# Shaping a minibinder against a Cytophagales toxin

The target was a toxin from Cytophagales, possibly a single domain of it.

Target sequence: MHNYYISEKALEDLENIWEYTDKQWSRQQANLYLEIIFAAIELISEDPLKNKEYKKLKRKYRASRVKSHVIFYLLTETGIIEIIRILHKSMDLNDKFE

Starting binder, 87 residues: QKKKKEDEKERKEEARLYIIFAQLKHQLGQVIKAGKNNGDDEEFEEALKQIQKKLIELLKKAKDEELKEDILEVLKYIKFLLKAISQ

The site was largely helical, with hydrophobic target residues Leu14, Trp18, Leu34 and Phe38 among acidic Glu15, Glu19, Asp22, Glu35, Glu42 and Glu46 and basic Arg27. The binder's first helix lay along it.

All structures and outcomes here were computed, and none was measured. Each binder mutant was made from, and compared with, the best design so far, called the reference.

## 1. Lys12Ile

The predicted consequence of Lys12Ile was weakened binding, and it was dropped. Lysine, in helix 1, had rested against target Glu19 with a backbone hydrogen bond, whereas isoleucine only grazed target Glu15. This acidic patch seemed to prefer a long, basic side chain.

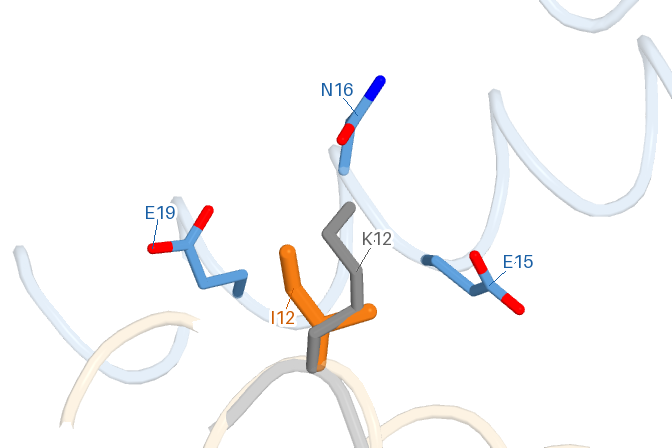
Lys12Ile, with the old side chain in gray, the new in orange, and target Glu15, Asn16 and Glu19 in blue. The close-ups each come from a single predicted structure, whose polar contacts are dashed; the text counts only contacts that most of the models share.

## 2. Arg11Leu + Ile19Tyr + His26Trp + Gln30Tyr

This mutant was predicted to bind far less avidly than the reference and was discarded. The original helix 1 residues had supplied a salt bridge to target Asp22, hydrogen bonds to target Glu35 and Glu42, and central hydrophobic packing. The mutant could not be placed reliably. Its aromatic rings may have crowded the interface, but no single mutation could be blamed.

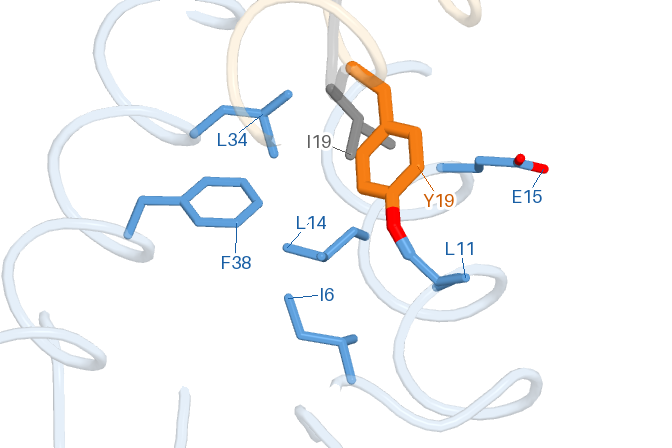
Ile19Tyr among target Leu14, Glu15, Leu34 and Phe38.

## 3. Ile19His

In the model, Ile19His left the binder holding far less tightly, so isoleucine stayed. It had nestled among target Leu14, Glu15, Leu34 and Phe38. No dependable arrangement emerged for histidine, whose polar ring presumably fitted this mostly hydrophobic spot poorly.

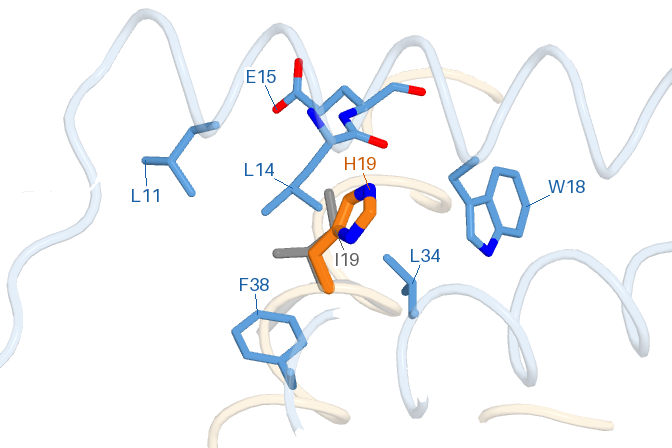
Ile19His, overlaid on the reference pose, near target Leu14, Trp18, Leu34 and Phe38.

## 4. Ile19Val

Ile19Val strengthened predicted binding and became the reference. Valine, one carbon smaller, retained contact with target Leu14, Glu15 and Leu34 but no longer reached Phe38. Binder Ala15 now touched target Glu19, and binder Arg16 target Leu11. Binder Lys12 moved its hydrogen bonding from target Glu19 to Asn16, while binder His26 lost its bond to target Glu35. A smaller hydrophobic branch may have let the helix settle better.

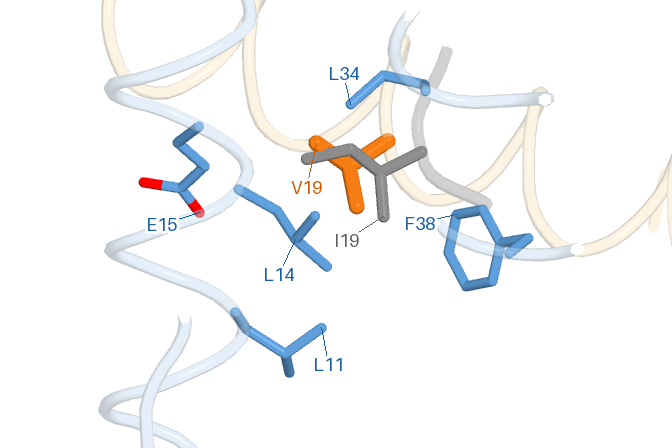
Ile19Val with target Leu14, Glu15, Leu34 and Phe38.

## 5. Glu14Leu + Ala22Ile + Gln23His + Gln30Met

This mutant was expected to bind more avidly, and all four helix 1 mutations entered the reference. Leucine reached target Trp18, where glutamate had lacked a steady partner. Isoleucine extended alanine's contacts with target Leu34 and Phe38 to Asn31 and Glu35. Histidine kept glutamine's contact with target Phe38, added Tyr4 and Ile6 on the target's strand, and hydrogen-bonded to that tyrosine. Methionine stayed against target Glu42 and also met Tyr4. Broader packing plausibly explained the gain, although individual contributions were not separated.

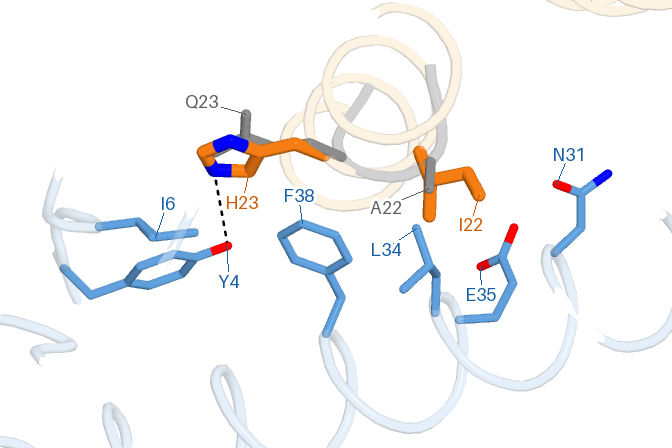
Ala22Ile + Gln23His with target Tyr4, Ile6, Asn31, Leu34, Glu35 and Phe38.

## 6. Lys12Arg

By prediction, Lys12Arg left binding about as tight, and lysine was retained. Arginine kept the salt bridge to target Glu19 and added packing there, suggesting that either positive residue served.

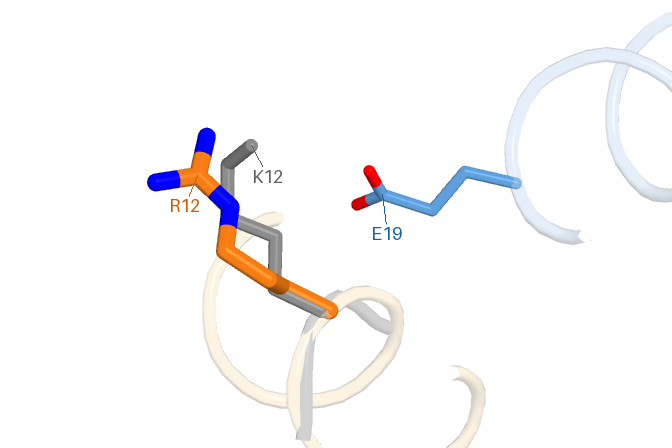
Lys12Arg beside target Glu19.

## 7. Arg16Lys

The computed consequence of Arg16Lys was preserved binding, so the reference stood. Both side chains lay against target Glu15. Lysine added a salt bridge to it, perhaps worth little because water competes for surface charges.

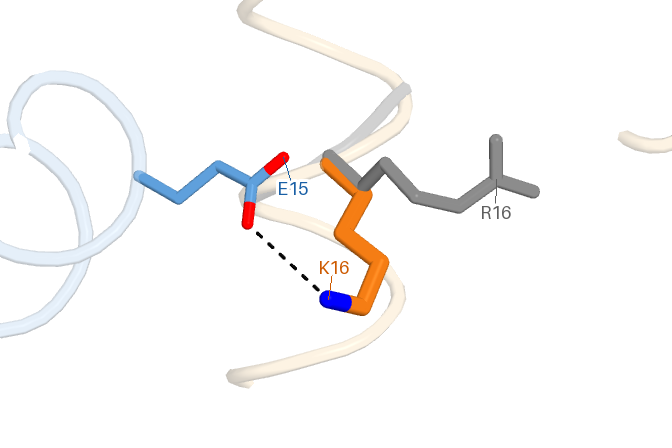
Arg16Lys beside target Glu15.

## 8. Ala47Asn

The Ala47Asn mutant was predicted to bind about as well as the reference and was not adopted. Alanine, in helix 2, had no stable target contact, and asparagine merely brushed target Met1.

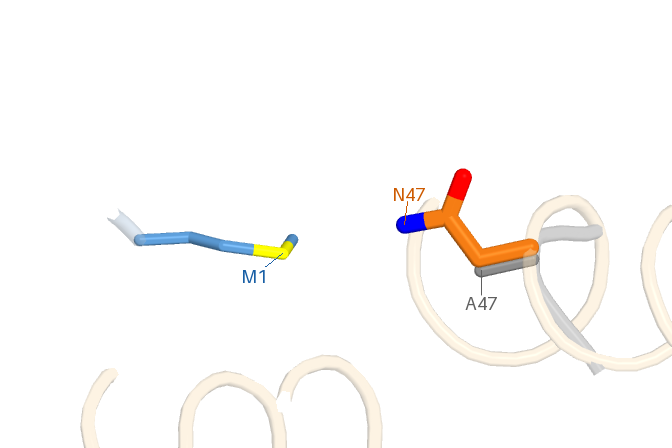
Ala47Asn near target Met1.

## 9. Lys25Asn

Lys25Asn left modelled binding about as tight, and the reference was unchanged. The shorter, neutral asparagine gave up a salt bridge from helix 1 to target Glu35, and binder His26 lost contact with target Glu42. Those interactions appeared dispensable.

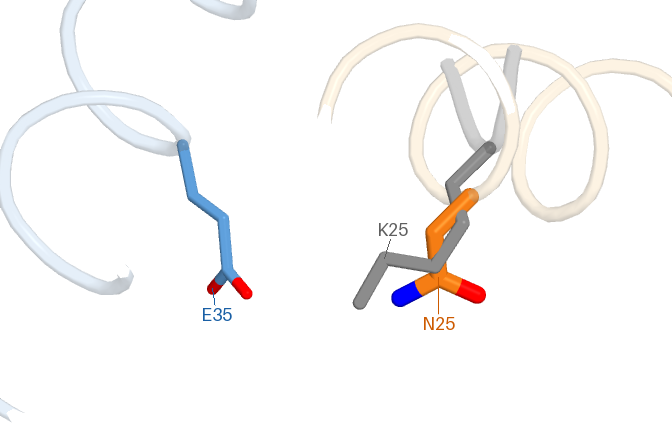
Lys25Asn near target Glu35.

## 10. Glu66Gln

Glu66Gln preserved predicted binding and was not carried forward. Glutamate, in helix 3, had formed a salt bridge with target Arg27, which neutral glutamine scarcely reached. That ion pair apparently contributed little.

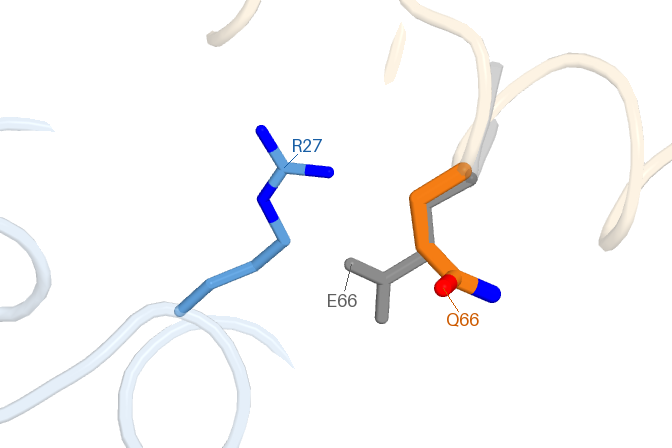
Glu66Gln near target Arg27.

## 11. Ile22Asp + Lys25Leu + Ala34Leu + Glu66Leu

This mutant was expected to bind less avidly and was rejected. Aspartate kept isoleucine's contacts with target Asn31 and Leu34 but lost Glu35 and Phe38. Binder Leu25 and Leu66 could not form the salt bridges to target Glu35 and Arg27, and binder Leu34 lost alanine's contact with target Met1. Since each bridge had been expendable alone, a charge beside the hydrophobic patch was the likeliest cause, though unproven.

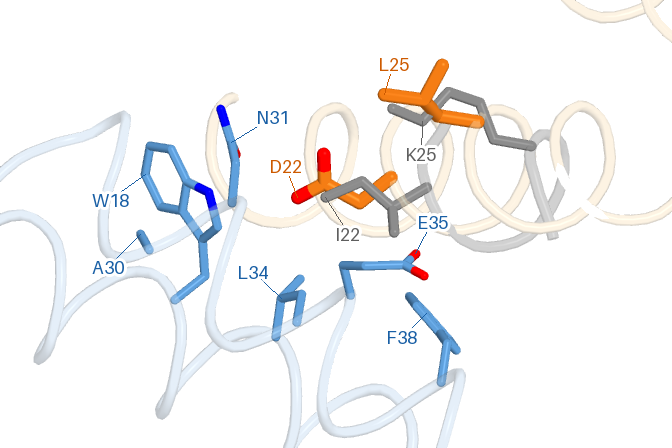
Ile22Asp + Lys25Leu with target Asn31, Leu34, Glu35 and Phe38.

## 12. Arg11Trp + Arg16Met + Lys25Arg + Leu67Asn

In the model, these mutations left the binder holding less tightly, and none was kept. Tryptophan traded the salt bridge to target Asp22 for a hydrogen bond and leaned on target Trp18. Methionine still touched target Glu15, binder Arg25 still paired with target Glu35, and asparagine, in helix 3, hydrogen-bonded to target Arg27, which leucine had only skimmed. However, binder Tyr18, Val19 and Ile22 lost contact with target Arg27, Leu34 and Asn31, respectively, suggesting disturbed central packing.

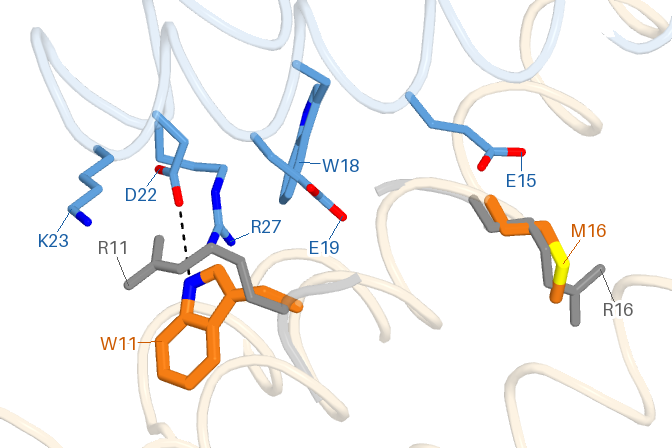
Arg11Trp + Arg16Met with target Glu15, Trp18, Glu19 and Asp22.

## 13. Glu45Leu

The predicted consequence of Glu45Leu was preserved binding, leaving the reference in place. Neither side chain at this helix 2 position engaged the target steadily.

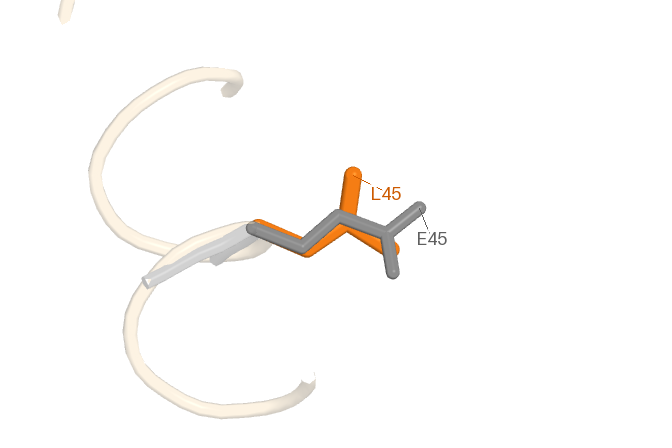
Glu45Leu, with no target residue near enough to draw.

## 14. Arg11Glu + Leu14Glu + Lys25His + His26Glu

This mutant was predicted to bind far less avidly and was set aside. Binder Glu11 paired with target Lys23 instead of Asp22, but sat near the like charge of target Glu19. Binder Glu14 lost target Trp18, and binder His25 lost the salt bridge to target Glu35. Binder Glu26 still touched target Phe38 and Ala39, without histidine's hydrogen bonds to Glu35 and Glu42. Adding acids against an acidic surface probably outweighed new salt bridges from binder Arg16 to target Glu8 and Glu15.

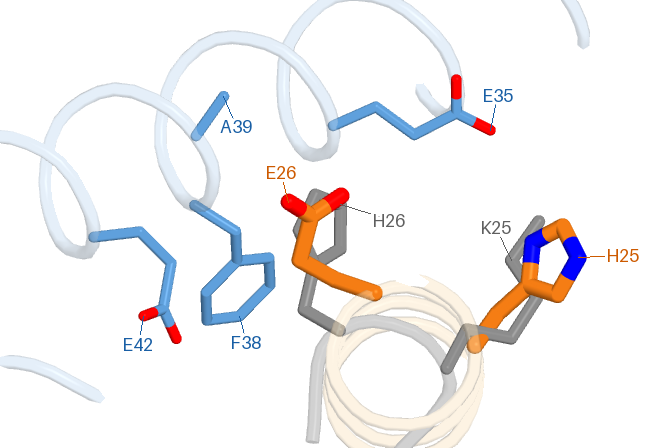
Lys25His + His26Glu with target Glu35, Phe38, Ala39 and Glu42.

## 15. Glu8Lys

Glu8Lys left computed binding about as tight and was not retained. Glutamate, early in helix 1, had hardly touched target Glu19, and lysine found no lasting partner. The position seemed too peripheral for charge to matter.

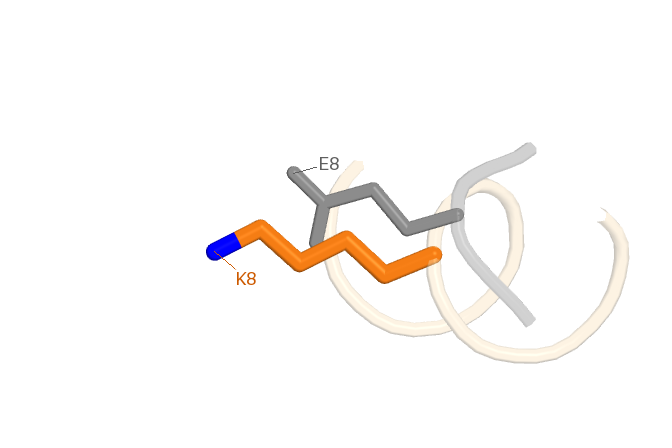
Glu8Lys, with no target residue close enough to show.

## 16. His26Phe

His26Phe preserved predicted binding, and histidine stayed. Phenylalanine gave up the hydrogen bonds to target Glu35 and Glu42 but still covered target Phe38, Ala39 and Glu42. Ring packing may therefore have mattered more than hydrogen bonding.

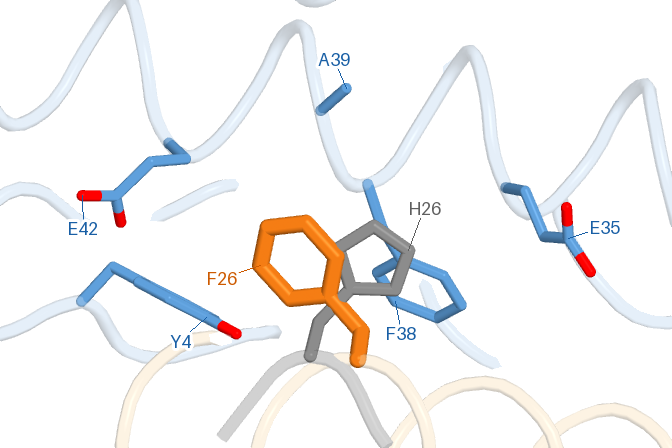
His26Phe with target Glu35, Phe38, Ala39 and Glu42.

## 17. Lys12His + Leu14Ala + Ala15Glu + Lys33His

This mutant was expected to bind far less avidly and was discarded. The histidines lost the lysines' salt bridges to target Glu19 and Glu46, and binder Ala14 fell short of target Trp18. At binder position 15, alanine had fitted against target Glu15 and Trp18, whereas glutamate brought negative charge against target Glu19. Repulsion and lost packing probably acted together.

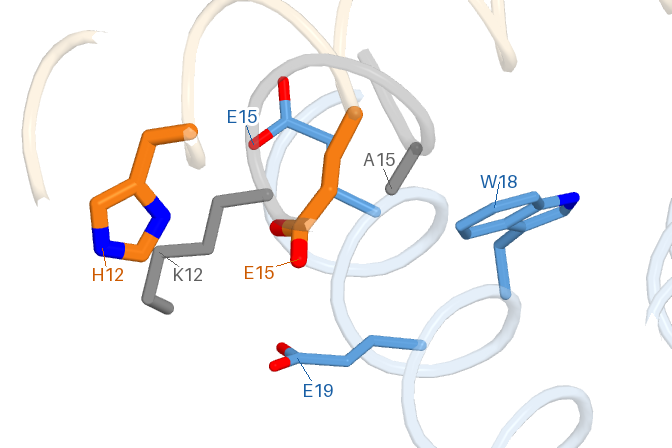
Lys12His + Ala15Glu with target Glu15, Trp18 and Glu19.

## What the target wanted from a binder

The best design was mutant 5, carrying Glu14Leu + Ile19Val + Ala22Ile + Gln23His + Gln30Met. Its predicted binding was far better than that of the start.

Final sequence: QKKKKEDEKERKELARLYVIFIHLKHQLGMVIKAGKNNGDDEEFEEALKQIQKKLIELLKKAKDEELKEDILEVLKYIKFLLKAISQ

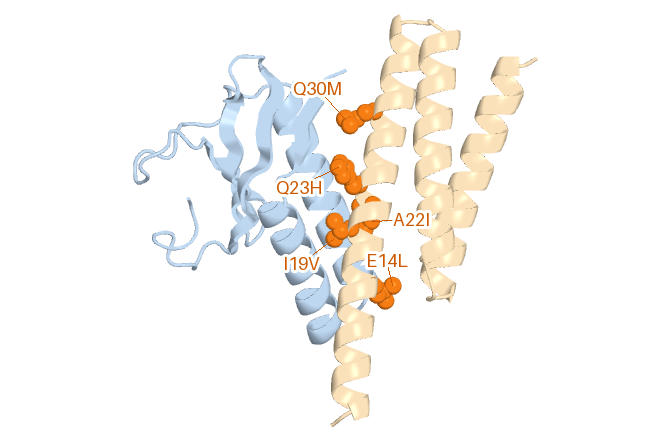
The final complex, with the target in pale blue, the binder in pale orange and side chains changed from the start as orange spheres.

The predictions favored an interface carried by binder helix 1. The clearest preference was for a compact hydrophobic residue at position 19, where valine beat isoleucine. Binder Leu14, Ile22, His23 and Met30 were favored as a group, extending packing from target Trp18 across Leu34 and Phe38 to Tyr4. Small Ala15 and aromatic Tyr18 on the binder also lay against target Trp18. Binder position 12 was best served by lysine or arginine, and position 26 accepted either histidine or phenylalanine.

Salt bridges from binder positions 25 and 66 were individually optional. The predictions disfavored histidine at 19 and isoleucine at 12. On the less certain evidence of combined mutations, they also argued against adding several bulky aromatics at once, or placing acids at binder positions 11, 14, 15, 22 and 26.